# Side-chain swaps in a minibinder against D,D-heptose 1,7-bisphosphate phosphatase

The target was D,D-heptose 1,7-bisphosphate phosphatase from an unclassified Quinella, possibly a single domain of the protein.

Target sequence: MIQAIFFDRDGVLNEEVGYLWEIERFQWIDGAREAIKFCNERGILTIVVTNQSGIARGMYTAHHVDALHDFMQKSLAEVDAHIDGFYYCPHYPEGSVKEFSVVCDCRKPKPGMILKACKEFQIQPAQAILFGDSERDIEAAKAAGLRAGIFFSGGNLLEKILQHVEDAS

Starting binder, 86 residues: QLEAEILALLRRRRRYRVMYLLIRRLRARGYSAEVAFQARMEVRREYGSGPYYAGYEDDEDDDSEEGERRRRRVLRRILAILAANQ

Here is the predicted structure of the unmutated complex.
Amino acid sequence: MIQAIFFDRDGVLNEEVGYLWEIERFQWIDGAREAIKFCNERGILTIVVTNQSGIARGMYTAHHVDALHDFMQKSLAEVDAHIDGFYYCPHYPEGSVKEFSVVCDCRKPKPGMILKACKEFQIQPAQAILFGDSERDIEAAKAAGLRAGIFFSGGNLLEKILQHVEDAS
Amino acid sequence: QLEAEILALLRRRRRYRVMYLLIRRLRARGYSAEVAFQARMEVRREYGSGPYYAGYEDDEDDDSEEGERRRRRVLRRILAILAANQ
């Protein structure tokens, strides 16, 4: 049985618009809220892991990202769903914001965000899968020892998850 | 018994983790996601909106009487939300 699903945010849960921070530009990927609700109903933990280098690049702040994630939770609550945890990496070595212009262990493809969530939620990595839209997501999942990293390349996210979660017999 | 469970959660380290565990516990008890989110926001209101990035460490617990008074204040606010939104 799968204990947890990790999600990339941009391009998996929300439409990719490049450096998204403004709530008014946010749009859910088709089936994303339903996918989260499906996980909730099955007791599967839902964890977001996302690179947010726009913070280090001075394009938005950690407070903007926190506010967007609060908005996502509020929007999910409208359909009686929730995300169990959000983890983001604010770093980029060649950024303009000194505090965040560092080399780190959390920026994907490094597994730091996934490993931190596993420790904090007591998730066995081999009992979790990740959905991402880039090679660095898949590489991060592999480096963390997850059961699988799965490409999501568009379409309905719930339908994609149903193909990989045992199911409904 | 729910009061004691919420207070035990509020005593755990890493306030951002407390907020997500609170949602999960209230959802398991049958509260709607809207009610659980409102309750979680009382933790944010009391302790601030510390960033949730992977390297952030906000969890030096305050074991003083003042720290306990803060936790019980948050508890009372959460219980009021639960009672009002049954």
């Amino acid at each position: 049985m799968i204990q947890a699903i990790f999600f990339d945010r941009d391009g998996v849960l929300n439409e990719e618009v490049g450096y998204l921070w403004e709530i008014e530009r946010f749009q859910w990927i088709d089936g994303a809220r339903e996918a989260i609700k499906f996980c909730n109903e099955r007791g599967i933990l839902t964890i977001v892991v996302t690179n947010q280098s726009g913070i280090a690049r001075g394009m938005y702040t950690a407070h903007h990202v926190d506010a967007l994630h609060d908005f996502m939770q509020k929007s999910l609550a409208e359909v009686d769903a929730h995300i169990d945890g959000f983890y983001y990496c604010p770093h980029y070595p060649e950024g303009s914001v000194k505090e965040f212009s560092v080399v780190c262990d959390c920026r994907k493809p490094k597994p730091g965000m996934i490993l931190k969530a596993c420790k904090e939620f007591q998730i066995q990595p081999a009992q979790a899968i990740l959905f991402g839209d880039s090679e660095r997501d898949i590489e991060a999942a592999k480096a963390a020892g997850l059961r699988a990293g799965i490409f999501f390349s568009g379409g309905n996210l719930l339908e994609k998850i149903l193909q990989h979660v045992e199911d409904a017999s | 018994q729910l009061e004691a469970e919420i207070l035990a959660l509020l005593r755990r380290r890493r306030r951002y983790r407390v907020m997500y565990l609170l949602i999960r516990r209230l959802r398991a008890r049958g509260y709607s996601a809207e009610v659980a989110f409102q309750a979680r926001m009382e933790v944010r209101r009391e302790y601030g909106s510390g960033p949730y990035y992977a390297g952030y460490e906000d969890d030096e617990d305050d074991d003083s009487e003042e720290g306990e008074r803060r936790r019980r204040r948050v508890l009372r606010r959460i219980l009021a939300i639960l009672a009002a939104n049954q």

The target site spanned the helix bearing D70 and A77, the loop from D80 to D84, the strand ending at Y88, and the helix bearing K116 and E120. The binder met it with helices 2 and 3 and neighbouring loops. All structures and binding outcomes here were computed, not measured. Each variant was compared with the baseline, the best design up to that point. Swapped positions always belong to the binder.

## A54L+E57L

Loop residue A54 lay against target C106 and M113, with backbone hydrogen bonds to Y88 and K116, while binder E57 formed a salt bridge with target K116. Against the baseline, predicted binding was worse. The variant could not be placed reliably. Crowding at 54 or the missing charge at 57 may have been responsible.

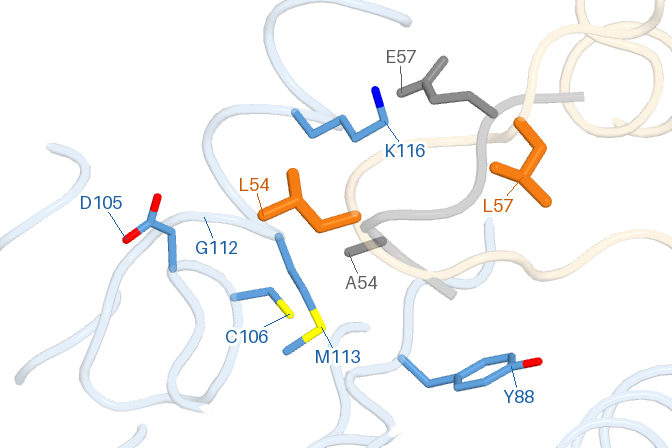
A54L+E57L near target Y88, C106, M113 and K116, with old side chains gray, new ones orange and target residues blue. The close-ups each come from a single predicted structure, whose polar contacts are dashed; the description keeps to bonds found in a majority of the models.

## I23H+Y53F

I23 in helix 2 rested on target H82, and the binder's loop residue Y53 on target Y88, P90 and F100. With these swaps, the binder was predicted to bind far worse. Its position was uncertain, so the effects of a more polar residue at 23 and a missing hydroxyl at 53 could not be separated.

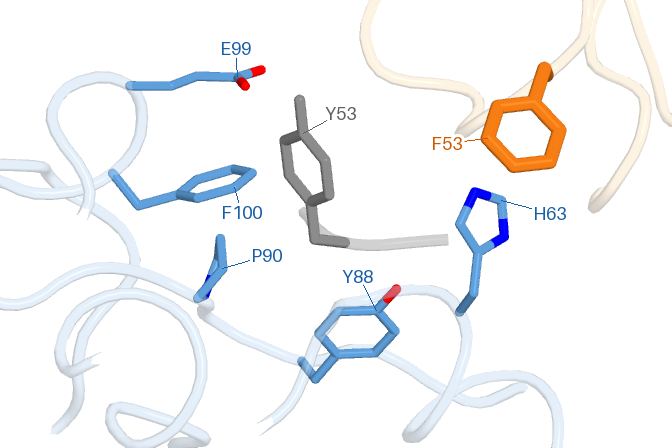
Y53F, laid onto the earlier design's pose, near target Y88, P90 and F100.

## Y53V

Here the tyrosine lying against target Y88, P90 and F100 was swapped alone. The expected effect was weaker binding. No dependable pose emerged, and valine was probably too short to cover this aromatic and proline surface.

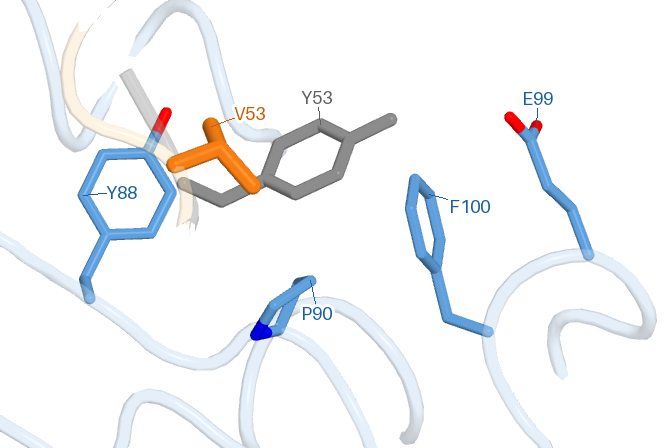
Y53V beside target Y88, P90 and F100.

## R24V+Y53F

R24 in helix 2, which touched target L45, was shortened, and Y53 again lost its hydroxyl beside target Y88, P90 and F100. The computed outcome was a steep decline, with no settled binding mode. Y53F was common to this variant and I23H+Y53F, which made it suspect without isolating it.

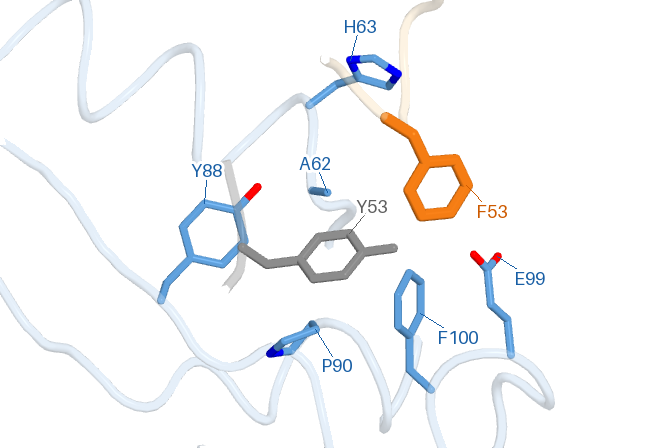
Y53F, superposed on the earlier design's pose, with target H63, Y88, P90 and F100.

## E34L

E34 in helix 3 only grazed target A77. Leucine here improved predicted binding and was carried forward. It packed against A77, although the backbone hydrogen bond from binder A54 to target K116 disappeared. A nonpolar side chain plausibly suited the alanine's methyl group better than a carboxylate did.

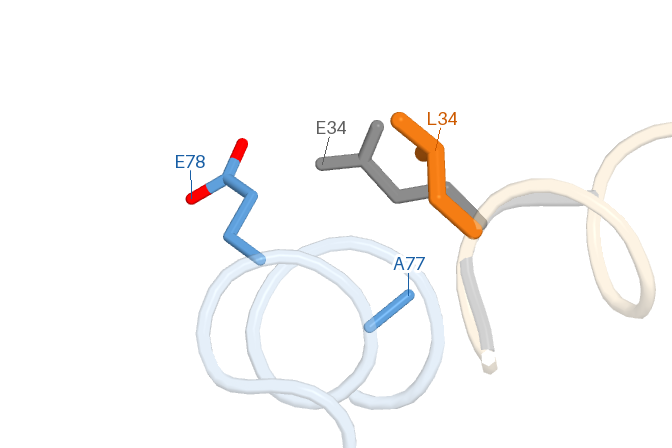
E34L next to target A77 and E78.

## Y20W

Y20 in helix 2 lay across target D84, G85 and F86. Relative to the baseline, predicted binding was about the same, and tyrosine was retained. Tryptophan kept those contacts and also reached target Y87 and F121, while binder A54 lost touch with target C106. The gains and the loss may have offset each other.

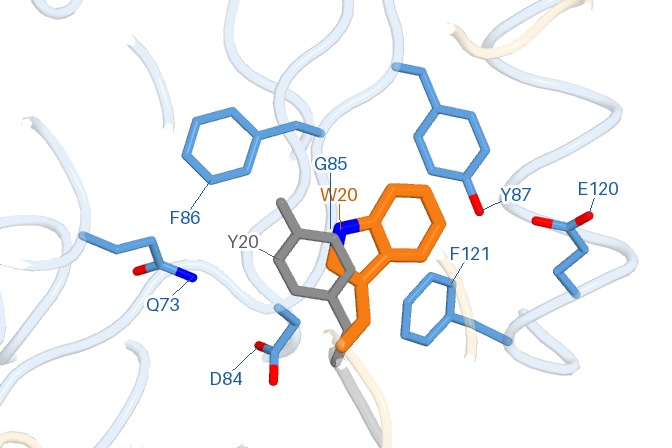
Y20W over target D84, G85, F86, Y87 and F121.

## R40H+P51K

R40 in helix 3 formed a salt bridge with target D70, and loop residue P51 brushed target A62 and Y88. This pair left the binder with far worse predicted binding and no reliable placement. Histidine may have fallen short of D70, or removing proline may have loosened the loop.

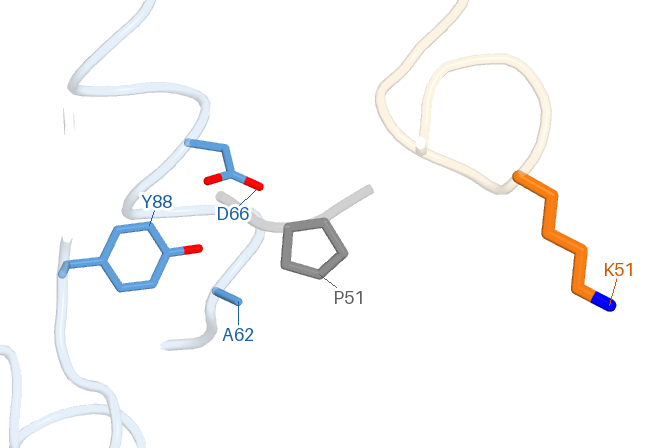
P51K, laid onto the earlier design's pose, near target A62, D66 and Y88.

## I23S+Y53W

These swaps shrank the side chain against target H82 and enlarged the one against target Y88, P90 and F100. Binding was expected to be much weaker, and the pose was unresolved. Serine offers little packing surface and tryptophan may not have fitted, but neither was tested alone.

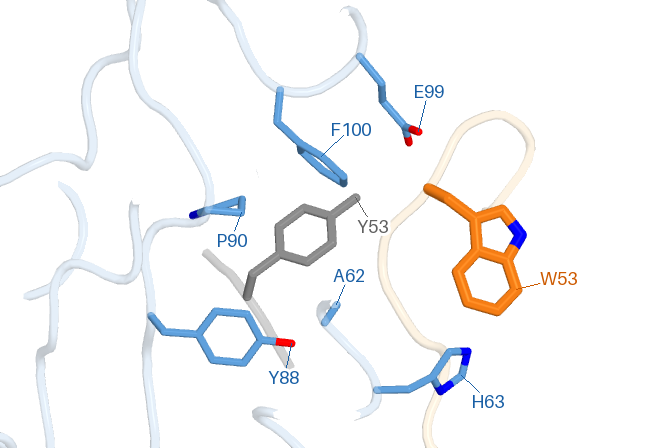
Y53W, superposed on the earlier design's pose, beside target Y88, P90 and F100.

## R14H+A33I

Loop residue R14 sat near the like-charged target K116. A33 in helix 3 nestled against target A77, D80 and A81, its backbone hydrogen-bonded to D80. The modelled result was a large decline, without a trustworthy pose. Any relief of repulsion at 14 may have been outweighed by a branched side chain crowding position 33.

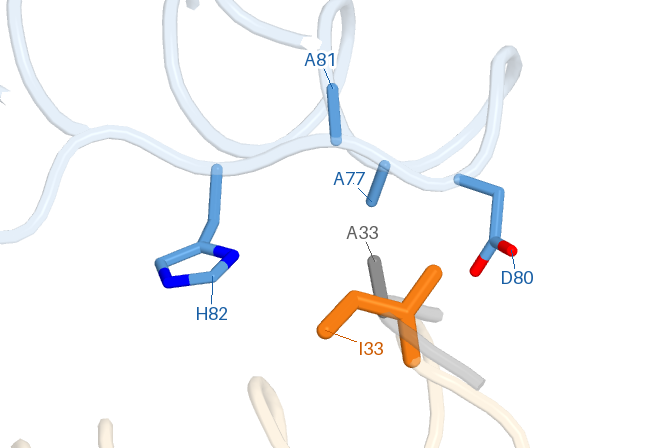
A33I against target A77, D80 and A81.

## A33R+L34W

Both helix 3 residues touched target A77, and A33 also met D80 and A81. Enlarging them severely impaired predicted binding. The complex was poorly defined. Although arginine could in principle pair with D80, this closely packed spot probably lacked room for one or both side chains.

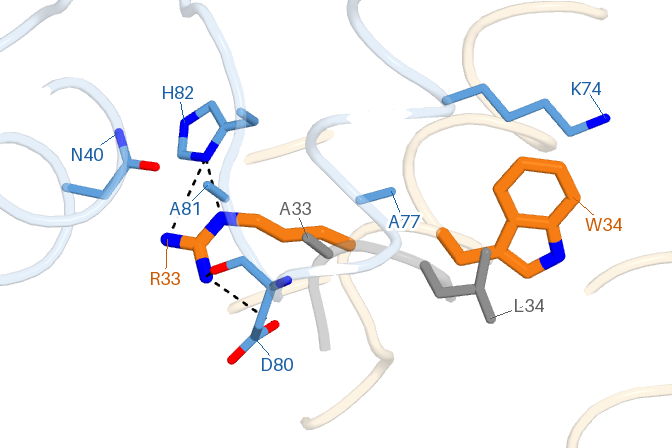
A33R+L34W near target K74, A77, D80 and A81.

## Q38E+R40Y

In helix 3, Q38 had no lasting target contact, whereas R40 paired with target D70. Compared with the baseline, predicted binding was better, and both swaps were kept. Y40 hydrogen-bonded to D70 and packed against it, binder F37 gained contact with target A77, and E38 stayed out of contact. Tyrosine apparently made a workable substitute for the salt bridge, though a contribution from Q38E could not be excluded.

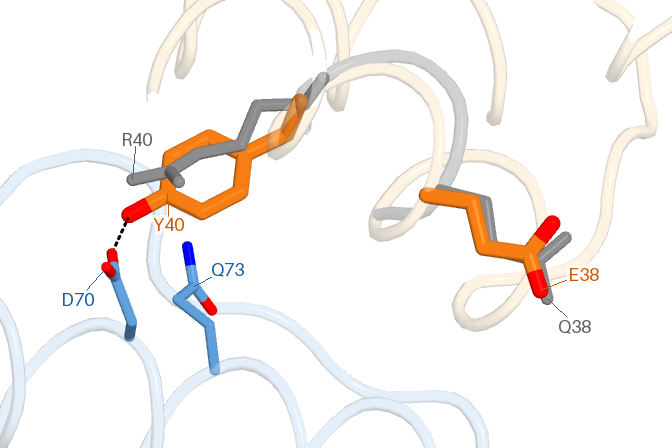
Q38E+R40Y with target D70 and Q73.

## R27Q

R27 in helix 2 packed against target D80 and H82, formed a salt bridge with D80, and hydrogen-bonded to H82 and the D80 backbone. With glutamine, the binder was predicted to bind far worse.

Only a hydrogen bond to D80 remained at this position, and the pose shifted. Binder R17 left target E120, and Y20 left G85 and F86. Binder Y16 reached target F121, but binder D58 came near the like-charged E120. Arginine's length and charge appeared to anchor the whole helix.

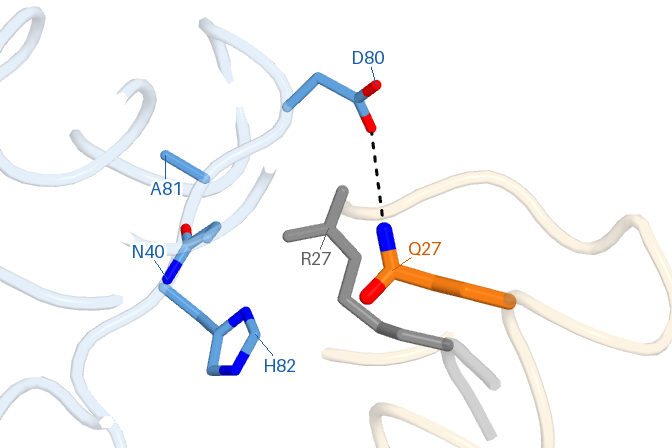
R27Q beside target D80 and H82.

## R24A+R44H

In this baseline, R24 touched target L45 and formed a salt bridge with D84, while R44 in helix 3 packed and paired with target D70. The expectation from modelling was weaker binding. A24 only skimmed target H82 and D84, and H44 scarcely reached D70, though binder Y16 gained packing on target E120. Losing long cationic side chains beside aspartates was the likely cost.

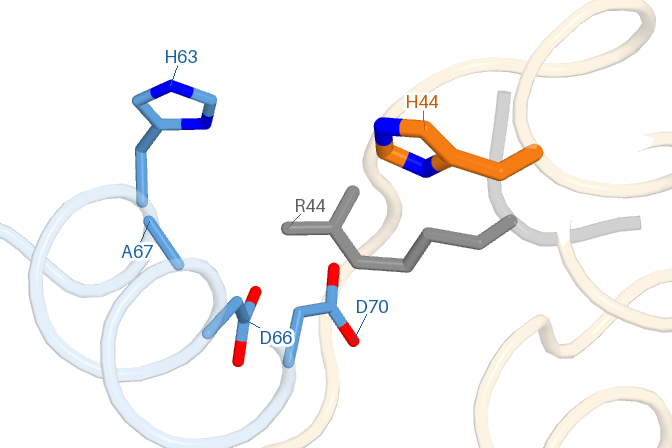
R44H near target D66 and D70.

## R13E+Y52L

Both positions lay in loops. R13 made no consistent target contact, and Y52 by now only brushed target F86, Y87 and Y88. The computed outcome was an improvement, and the pair entered the baseline. L52 made a backbone hydrogen bond to Y88, binder Y16 packed on target E120, and E13 remained uninvolved. The smaller leucine may have let the loop settle against the strand, but the charge reversal at 13 could also have mattered.

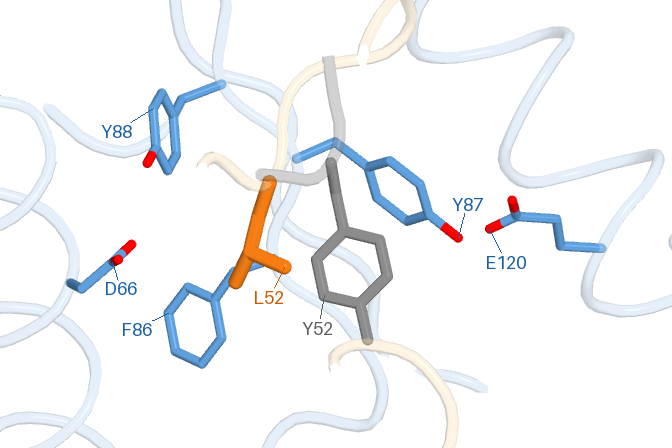
Y52L alongside target F86, Y87 and Y88.

## M41F

M41 in helix 3 leaned on target D70. Phenylalanine sharply impaired predicted binding and left no credible pose. A rigid ring may not have fitted where flexible methionine did.

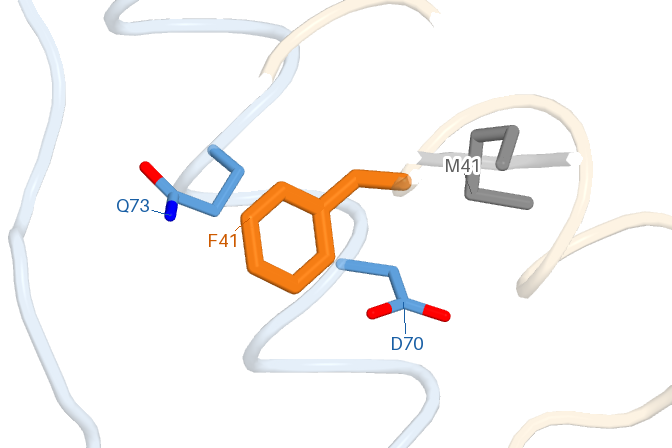
M41F, laid onto the earlier design's pose, near target D70 and Q73.

## Y16T+F37M

Y16 in helix 2 packed and hydrogen-bonded with target E120, and F37 in helix 3 covered target Q73, K74 and A77. Against the baseline, predicted binding was far worse. T16 made no steady contact, and M37 kept Q73 and K74 but not A77. Binder L34 also lost target E78, while A54 regained C106. Both rings probably supplied useful reach, in unknown proportion.

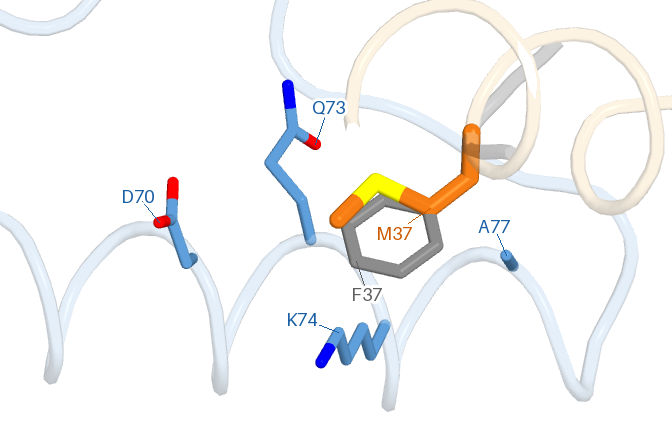
F37M against target Q73, K74 and A77.

## L34F+E57Y

L34 lay against target A77 and E78, and E57 paired with target K116. With aromatic residues at both positions, the binder was predicted to bind worse. F34 hardly met A77, and Y57 found no stable partner. Poorer packing, the lost salt bridge or both could explain the decline.

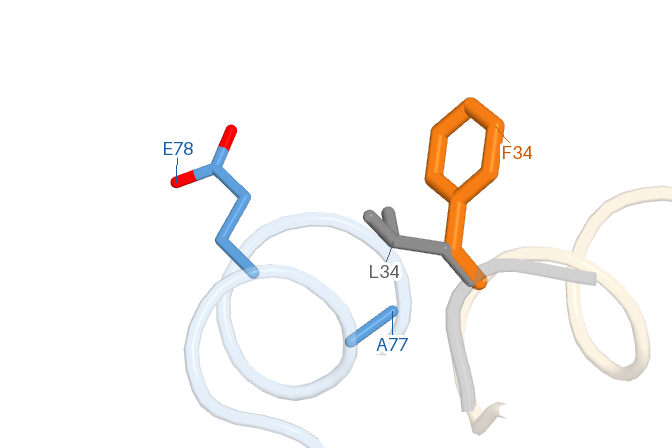
L34F near target A77 and E78.

## S32T

S32, in the loop just before helix 3, lightly touched target D80. Threonine was expected to weaken binding greatly, and the binder could not be positioned with confidence. So marginal a contact did not explain the size of the effect.

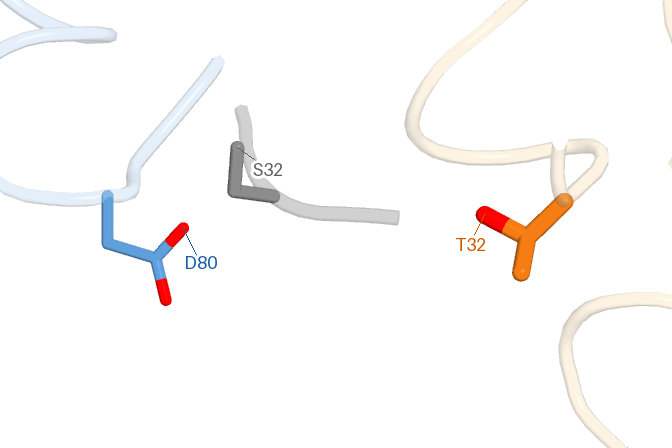
S32T, superposed on the earlier design's pose, next to target D80.

## Final design

The best design carried R13E+E34L+Q38E+R40Y+Y52L. Its predicted binding was far better than that of the starting binder, and its interface was modelled with confidence.

Final sequence: QLEAEILALLRRERRYRVMYLLIRRLRARGYSALVAFEAYMEVRREYGSGPLYAGYEDDEDDDSEEGERRRRRVLRRILAILAANQ

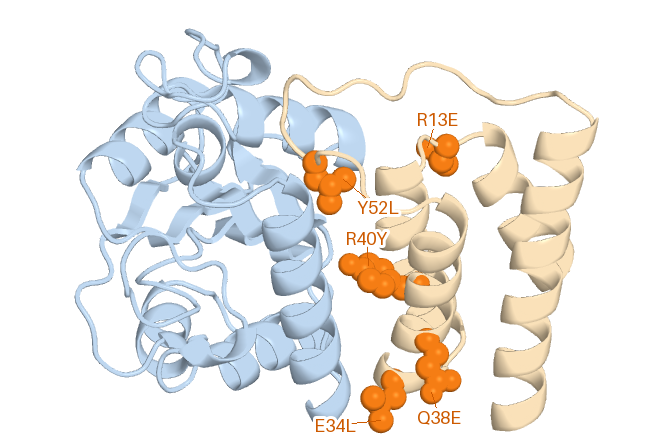
The final complex, with the target pale blue, the binder pale orange and side chains that differ from the start as orange spheres.

## What the predictions favored

On helix 2, the predictions favored arginine at 27 to engage target D80 and H82, and either tyrosine or tryptophan at 20 over target D84 to F86. Evidence for binder Y16 at target E120, I23 at H82 and R24 at L45 came only from paired swaps.

On helix 3, they favored leucine at 34 against target A77 and E78 and flexible methionine at 41 against D70. Paired swaps also pointed to a small residue at 33, phenylalanine at 37, and tyrosine at 40 with arginine at 44 to donate hydrogen bonds to target D70.

In the following loop, the favored arrangement had binder L52 bonded through its backbone to target Y88 and Y53 covering Y88, P90 and F100. Less certainly, it called for a small residue at 54 and an acid at 57 facing target K116.

The predictions argued against replacing R27 or Y53, branching at 32, or placing a ring at 41. Added bulk at 33, 34 and 54 appeared only in variants that fared worse, and even the extra contacts of W20 brought no predicted gain.